Designing a nanobody against a DUF5018 domain-containing protein

The target is a DUF5018 domain-containing protein from Bacteroidota, and the sequence here may cover just one domain.

Target sequence: MYAYPSSDSNKTDITAFSLLNEKGENVVIESKIDSETGTITVKATPGTSLNRLVPRAAVSEGVVIEPIMGTYTDFSSPVSYTLIAGNRTTKQTWTISVSF

Starting binder, a nanobody of 120 residues: EVQLVESGGGLVQAGGSLRLSCAASGFTVSSNEMYWYRQAPGKEREWVAAILKGGKTYYADSVKGRFTISRDNSKNTVYLQMNSLKPEDTAVYYCNVQIELPNDNIKAYWGQGTQVTVSS

This is the structural model for those sequences.
């Protein structure tokens, strides 16, 4: 994941989200993305092993995500990311919860 | 350019059927997860059905057994067959895809929607 240049933007939105299994297949059946609360609720294909999924997100321009997204991650319990806006002062914590 | 164009909505009496189409361009429907969502007046957009790359299908509980998602790869089109329609199915129906971009990015695309109205 590349760091974006800084900007005047205060946006910290996630606008799309997917989860890949070890075969590279997206296992998301439904995602509910709520920017007001910074939450994503995901319904995954039944039988998916939640402990080794690769998250991918569409984010507002200029956002930096911490920790780095895009590595094998354990979603058997909620996972949080901090989105840092282009202005590098506005931040929002996003929490992703995955179920069947 | 990625585009999704829904069609097939209309007015139908309860118990009736409609088939919605989502004509896709700029990507291959069989290579992507495809989704139907709907939004009723005054309500949040809600998921209806999904068809994954391998062709497996999933449905919201409220439509299971009545709706069928399918695709025709030769026409690059996704369908939603809606049977036994109820007034609570009244909504604008949207087709949706998430497209992979370089550097682990994705972008979501939505169609303009097609209105389904089920009269009681």
């Amino acid at each position: 994941m590349y760091a974006y240049p800084s900007s005047d933007s205060n946006k910290t939105d996630i606008t799309a989200f997917s989860l890949l299994n070890e075969k590279g297949e997206n296992v998301v059946i439904e995602s509910k993305i709520d920017s007001e609360t910074g939450t994503i609720t995901v319904k995954a294909t039944p039988g998916t092993s939640l402990n080794r999924l690769v998250p991918r997100a569409a984010v507002s321009e200029g956002v930096v995500i911490e920790p780095i997204m895009g590595t094998y991650t354990d979603f058997s319990s909620p996972v949080s990311y901090t989105l840092i806006a282009g202005n590098r002062t506005t931040k929002q914590t996003w929490t992703i919860s995955v179920s069947f | 350019e990625v585009q999704l164009v829904e069609s097939g909505g209309g007015l139908v009496q309860a118990g009736g059927s409609l088939r919605l189409s989502c004509a896709a361009s700029g990507f291959t429907v069989s290579s992507n997860e495809m989704y139907w969502y709907r939004q009723a007046p005054g309500k949040e957009r809600e998921w209806v059905a999904a068809i994954l790359k391998g062709g497996k299908t999933y449905y919201a509980d409220s439509v299971k057994g009545r709706f069928t998602i399918s695709r025709d790869n030769s026409k690059n089109t996704v369908y939603l067959q809606m049977n036994s329609l109820k007034p609570e199915d009244t909504a604008v129906y949207y087709c949706n895809v998430q497209i992979e971009l370089p550097n682990d990015n994705i972008k979501a695309y939505w169609g303009q929607g097609t209105q389904v109205t089920v009269s009681s």

The site includes the target's strand residues Ala16 to Ser18, Leu20, Ile29 to Ser31 and Arg56 to Ala58, along with loop residues Asn26, Val28, Thr45 and Pro46. Numbering runs sequentially along each chain and follows no antibody scheme. Every structure and every change in binding described here comes from computation, and none has been checked by measurement.

All swaps are in the binder. Each mutant is built on and compared with the template, meaning the best design so far, beginning with the starting nanobody.

Q: What does A50M do in CDR2?

A: It is predicted to impair binding severely. The binder's Ala50 only grazes the target's Ile29, and with methionine no reliable complex emerges. A light contact need not mean spare room, and the longer side chain may crowd the interface.

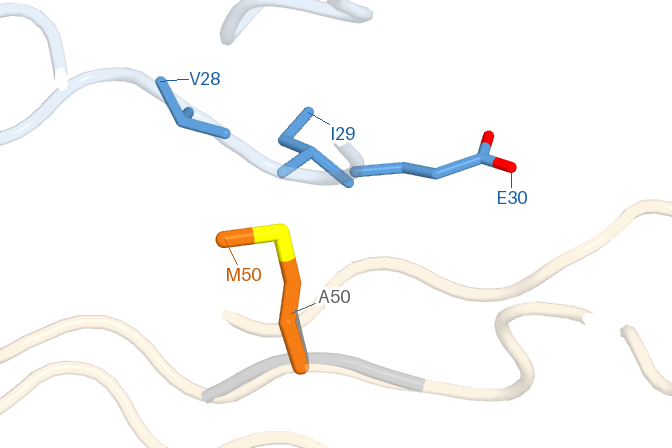
A50M on the template's pose near target Val28, Ile29 and Glu30, with the old side chain gray, the new one orange and target residues blue. These views use one predicted model apiece and draw its polar contacts as dashes; the description keeps to bonds found in a majority of the models.

Q: How does N105P fare in CDR3?

A: Predicted affinity falls sharply. The binder's Asn105 merely brushes the target's Tyr4, yet the mutant finds no dependable placement. So slight a contact hardly explains the loss, which may instead reflect a change in the loop's shape.

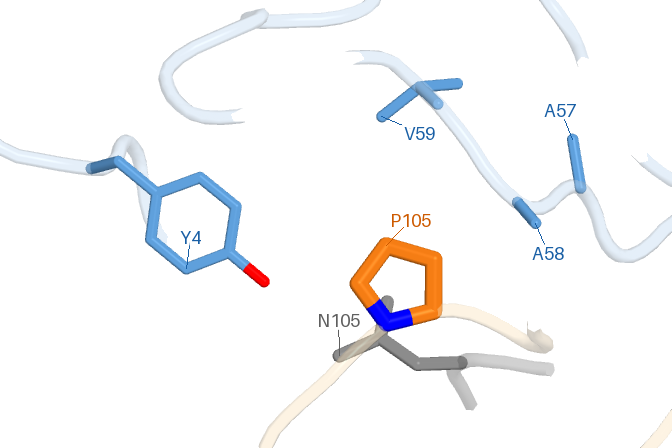
N105P beside target Tyr4, Ala57, Ala58 and Val59.

Q: What about A108P, further along CDR3?

A: This swap is predicted to improve binding. The binder's Ala108 skims the target's Thr15 and Ala16, whereas proline rests against Ala16. Its nonpolar ring suits that methyl side chain and may also steady the loop. The gain comes even though the binder's Gln98 loses its hydrogen bond to the backbone of target Phe17. A108P joins the template.

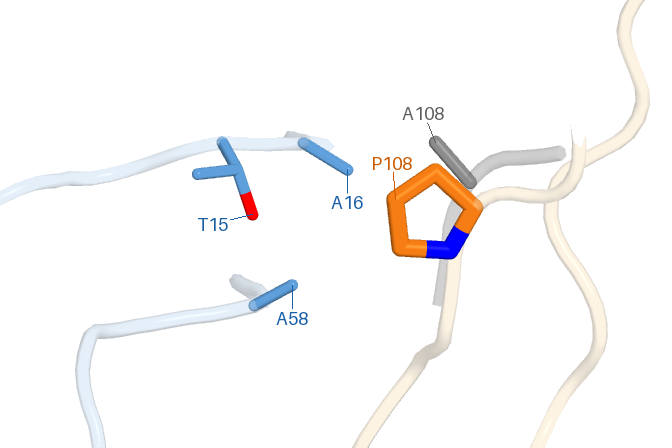
A108P with target Thr15, Ala16 and Ala58.

Q: What happens with P102S in the same loop?

A: Predicted affinity is essentially unchanged. Neither proline nor serine at binder position 102 keeps a lasting contact with the target, and the loop apparently manages without the ring. The template retains Pro102.

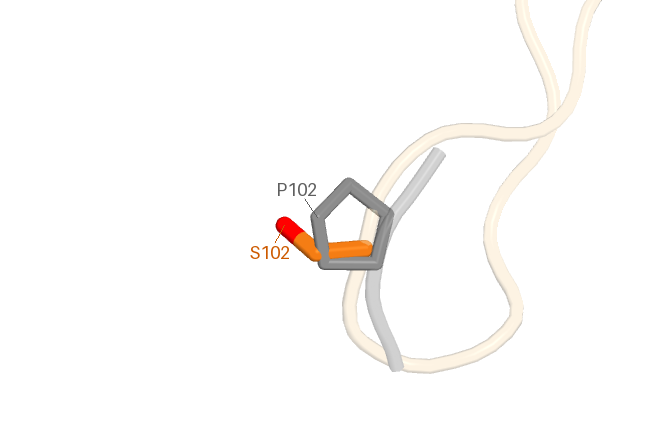
P102S, with no target residue near enough to draw.

Q: What is the effect of I106T in CDR3?

A: Predicted affinity drops steeply. The binder's Ile106 lies against the target's Ala16, Phe17, Arg56, Ala57 and Ala58, and the threonine mutant has no convincing bound arrangement. Threonine is smaller and more polar, so this template may depend on isoleucine's broad nonpolar contact.

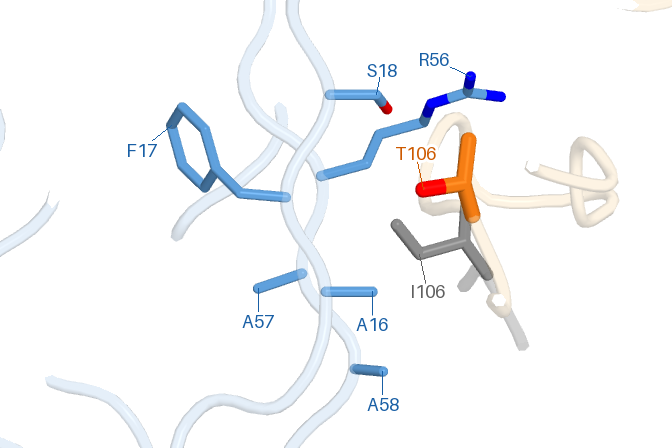
I106T on the template's pose, with target Ala16 to Ser18 and Arg56 to Ala58.

Q: How does the CDR2 pair A50D/Y58D perform?

A: It is predicted to impair binding greatly. In the template, Ala50 grazes the target's Ile29, while Tyr58 leans on target Ile29, Thr45 and Pro46. With both aspartates, the binder cannot be placed with any certainty. Charges probably suit this largely nonpolar patch poorly, though neither swap can be blamed individually.

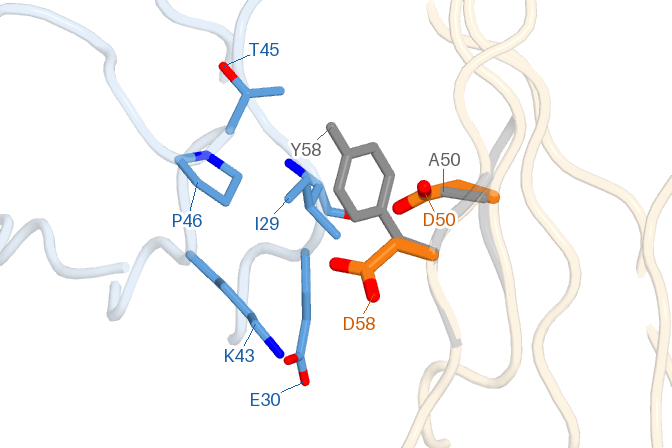
A50D/Y58D on the template's pose, near target Ile29, Glu30, Lys43, Thr45 and Pro46.

Q: What follows from E100G/I106V, both in CDR3?

A: Predicted affinity falls a long way. The binder's Glu100 lies against the target's Arg56 and forms a salt bridge with it, while glycine scarcely reaches it. Val106 keeps isoleucine's contacts except for target Phe17, and adds a hydrogen bond between its backbone and that of target Ala57.

Elsewhere, binder Asp104 comes to touch target Gly70, but binder Glu33 loses its hydrogen bond to target Asn26, and binder Gln98 leaves target Ala16. The missing salt bridge is a plausible cost, although the two swaps are not separated.

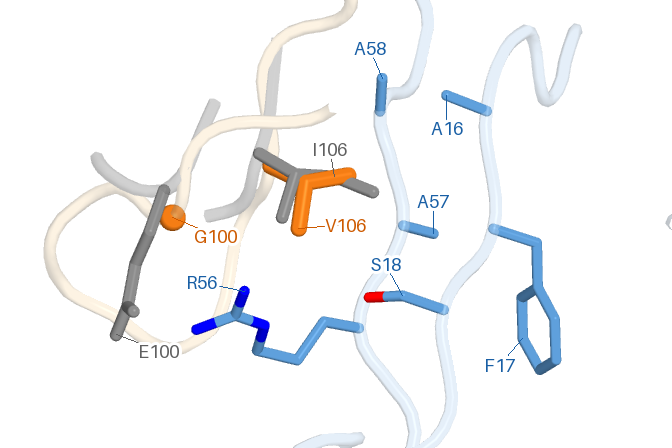
E100G/I106V with target Ala16 to Ser18 and Arg56 to Ala58.

Q: What does E33N/I106P do, spanning CDR1 and CDR3?

A: Predicted affinity rises. The binder's Glu33 touches and hydrogen-bonds to the target's Asn26, whereas the shorter, neutral Asn33 bonds to that residue's backbone. Pro106 covers less than isoleucine, resting only on target Arg56 and Ala57.

The surrounding CDR3 contacts change too. Gln98 regains its bond to the backbone of target Phe17, and the backbone of Leu101 bonds to target Arg56. Glu100 gives up its contact and salt bridge with Arg56 and hydrogen-bonds to target Ser18. These polar links may outweigh the lost contacts, but the credit belongs to the pair. Both swaps enter the template.

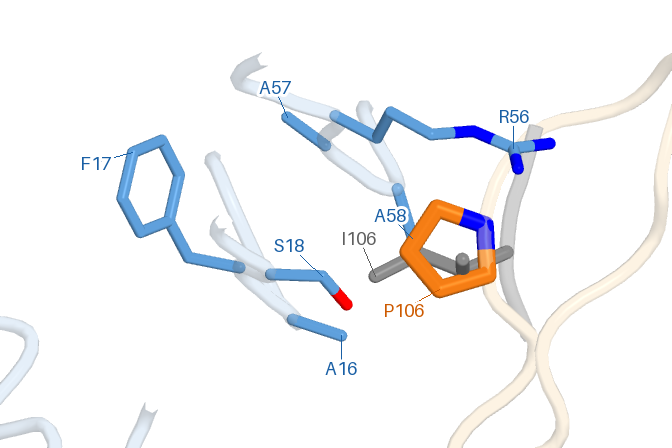
The I106P swap with target Ala16 to Ser18 and Arg56 to Ala58.

Q: What happens when position 106 changes again, with P106T?

A: The swap is predicted to improve binding, and this mutant becomes the template. Threonine rests on the target's Arg56 and Ala57 just as proline does, so the differences lie nearby. The binder's Glu100 and Asp104 now form salt bridges with Arg56. Its Asn105 loses contact with target Ala57 but hydrogen-bonds to Arg56 through its own backbone. Removing proline's constraint may let the loop settle around the arginine.

This mutant differs from the earlier I106T mutant only in having Asn33 for Glu33. With threonine at 106, then, the predictions strongly favor Asn33, although the contacts do not reveal how the two positions are coupled.

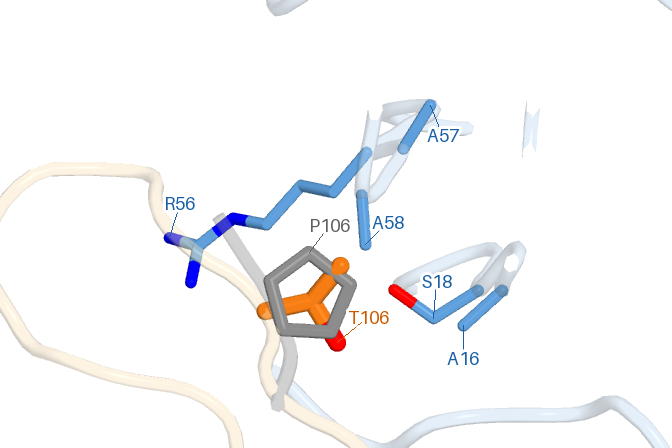
P106T with target Ala16, Ser18, Arg56, Ala57 and Ala58.

Q: How does D104G fare in CDR3?

A: It is predicted to impair binding heavily. The binder's Asp104 forms a salt bridge with the target's Arg56, and the glycine mutant yields no trustworthy complex. Glycine removes the negative charge and adds flexibility, and either could undo the arrangement around the arginine.

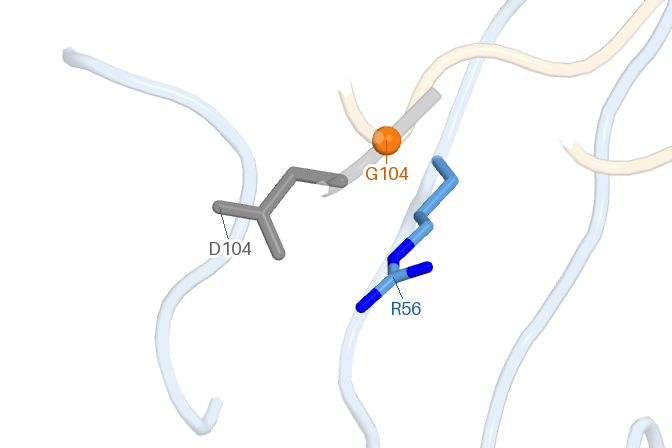
D104G beside target Arg56.

Q: What about combining two CDR3 swaps as P102S/N105P?

A: Predicted affinity falls markedly. The binder's Pro102 has no lasting target contact, but the backbone of Asn105 bonds to the target's Arg56, and the double mutant has no well-defined placement. The earlier single swaps cast suspicion on N105P, though they come from different templates.

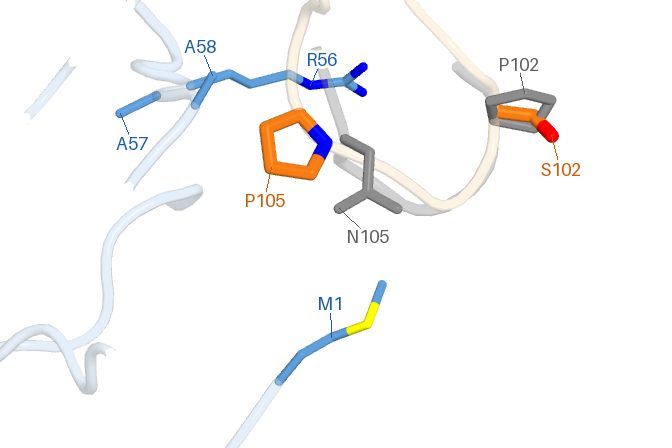
P102S/N105P on the template's pose, with target Met1, Arg56, Ala57 and Ala58.

Q: What does N105P do by itself on this template?

A: It is predicted to impair binding substantially, so it needs no help from P102S to do harm. The binder shifts, and Pro105 lies against the target's Ala57 and Ala58 without asparagine's backbone bond to Arg56. Binder Asp104 also loses its salt bridge to that arginine. Proline's restricted backbone probably reshapes the loop, and the new nonpolar contacts do not compensate.

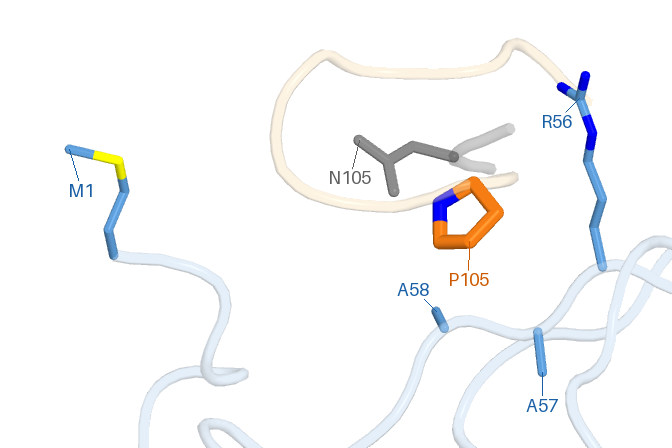
N105P with target Met1, Arg56, Ala57 and Ala58.

Q: Back in CDR2, what is the effect of L52Q?

A: Predicted affinity stays about level. The binder's Leu52 lightly brushes the target's Val28, Ile29 and Thr45, while glutamine lies against Thr45 and hydrogen-bonds to it. The new bond may only repay the cost of taking a polar group out of water. Leu52 stays in the template.

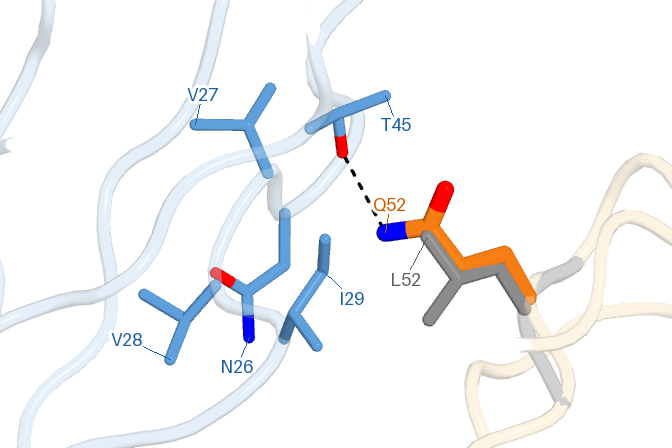
L52Q with target Asn26 to Ile29 and Thr45.

Q: How does N105D perform in CDR3?

A: Predicted affinity falls steeply. The binder's Asn105 bonds to the target's Arg56 through its backbone, which aspartate could in principle also do, yet no reliable complex forms in the model. The contacts leave this unexplained. Perhaps the loop's shape depends on the neutral amide, which both aspartate and proline lack.

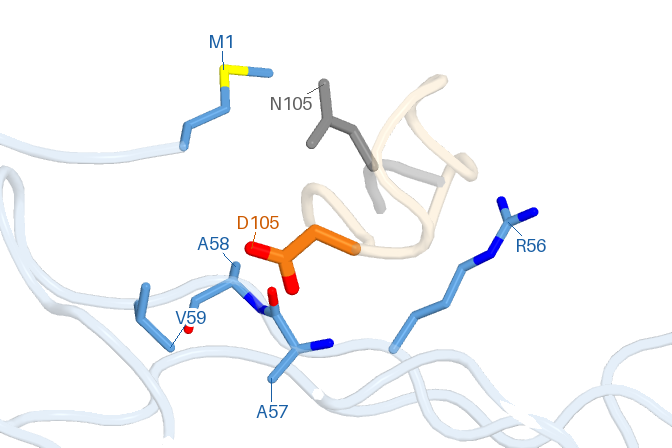
N105D on the template's pose, with target Met1 and Arg56 to Val59.

Q: What happens with Y58F in CDR2?

A: The swap is predicted to impair binding considerably. The binder's Tyr58 rests on the target's Ile29 and Pro46. With phenylalanine the binder moves, and the ring meets target Pro46 and Gly47, leaving Ile29. Only a hydroxyl is removed, so it may help position the ring, though no hydrogen bond from it to the target is evident.

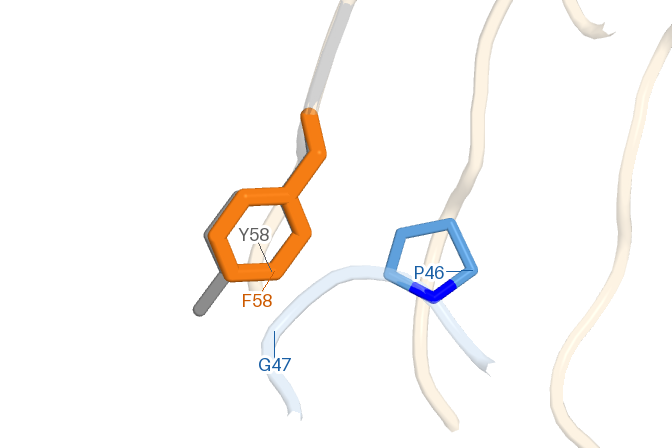
Y58F with the template laid onto the mutant's pose, beside target Pro46 and Gly47.

Q: What does L52Y do in the same loop?

A: Predicted affinity drops sharply. The binder's Leu52 only skims the target's Val28, Ile29 and Thr45, and with tyrosine the docking becomes uncertain. Since flexible glutamine is tolerated here, the likelier obstacle is the ring's rigid bulk rather than its polar tip.

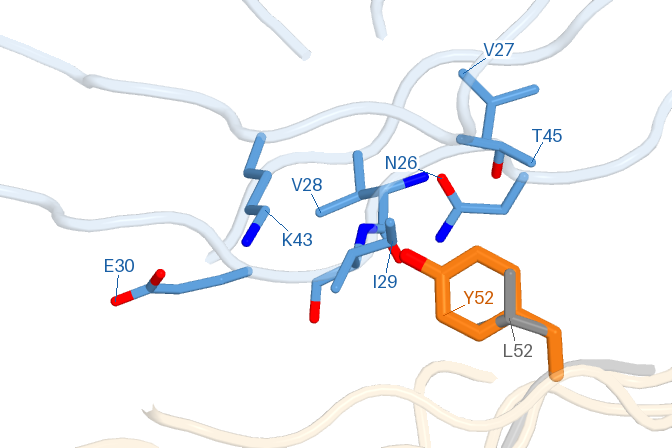
L52Y on the template's pose, with target Asn26 to Glu30, Lys43 and Thr45.

Q: And what of Y58L, also in CDR2?

A: It is predicted to impair binding severely. Tyrosine lies against the target's Ile29 and Pro46, while leucine gives no settled complex. Taken with phenylalanine, this suggests that nonpolar character is insufficient, and that the position needs tyrosine's full shape and reach.

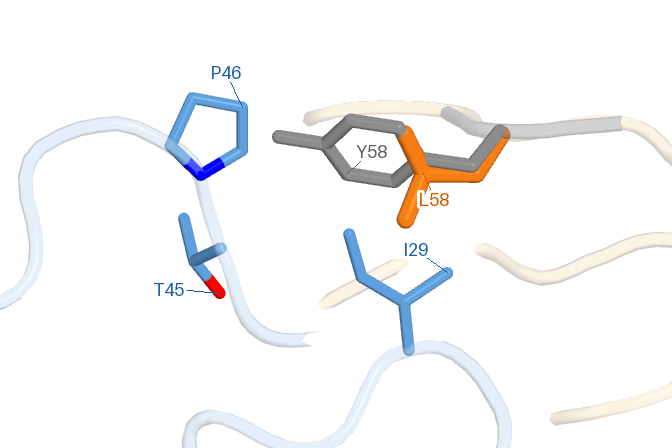
Y58L on the template's pose, with target Ile29, Thr45 and Pro46.

Q: How does N33A fare in CDR1?

A: Predicted affinity falls greatly. The binder's Asn33 hydrogen-bonds to the backbone of the target's Asn26. Alanine's methyl group cannot do that, and the mutant has no credible placement. The benefit of asparagine over glutamate therefore seems to involve more than shedding charge or bulk.

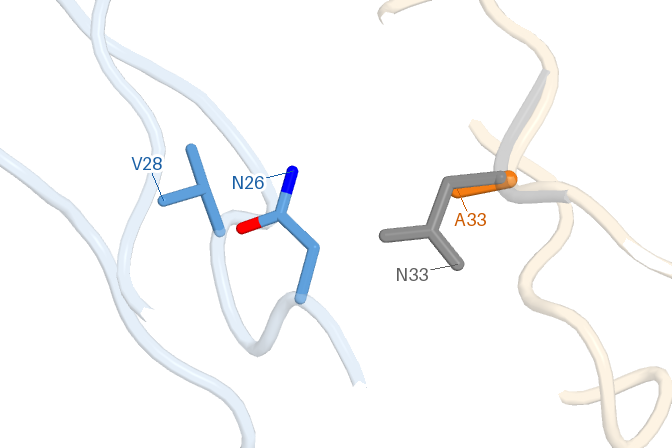
N33A on the template's pose, beside target Asn26 and Val28.

The best design overall carries E33N/I106T/A108P. It is predicted to bind far better than the starting nanobody, and its interface is modelled with confidence.

Final sequence: EVQLVESGGGLVQAGGSLRLSCAASGFTVSSNNMYWYRQAPGKEREWVAAILKGGKTYYADSVKGRFTISRDNSKNTVYLQMNSLKPEDTAVYYCNVQIELPNDNTKPYWGQGTQVTVSS

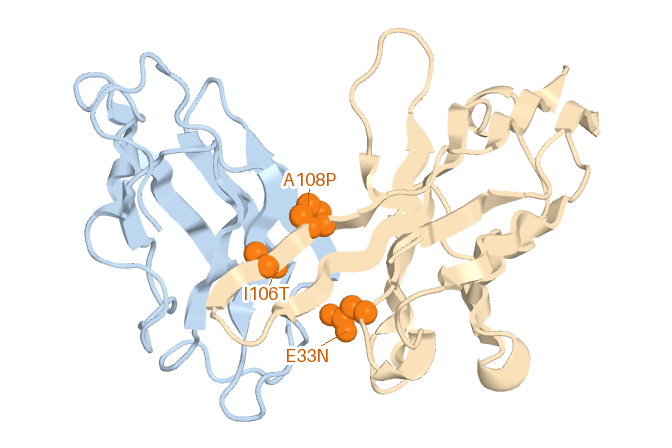
The whole final complex, with the target pale blue, the binder pale orange and side chains that differ from the start shown as orange spheres.

What does this target want from a binder? Around its Arg56, the predictions favor a CDR3 that supplies acidic side chains at 100 and 104 and backbone hydrogen bonds from Leu101 and Asn105. Glu100 also bonds to target Ser18 and touches Leu20, while Gln98 bonds to the backbone of target Phe17. Proline at 108 suits target Ala16. Threonine at 106 is favored against target Arg56 and Ala57 when paired with Asn33, whose short, neutral amide reaches the backbone of target Asn26.

Around the target's Ile29, the predictions favor tyrosine at 58, a small alanine at 50, and leucine or glutamine at 52. The binder's Tyr35 and Trp47 also lie against Ile29, with Tyr35 bonding to the backbone of target Val28 and Trp47 touching target Glu30, though neither is varied here.

The predictions argue against extra bulk at 50, a large ring at 52, phenylalanine or leucine at 58, and aspartates at 50 and 58 together. They also disfavor alanine at 33, glycine at 104, proline or aspartate at 105, and E100G/I106V as a pair. Above all, they favor judging each swap in its context, since the same threonine at 106 lowers predicted affinity on one template and raises it on another.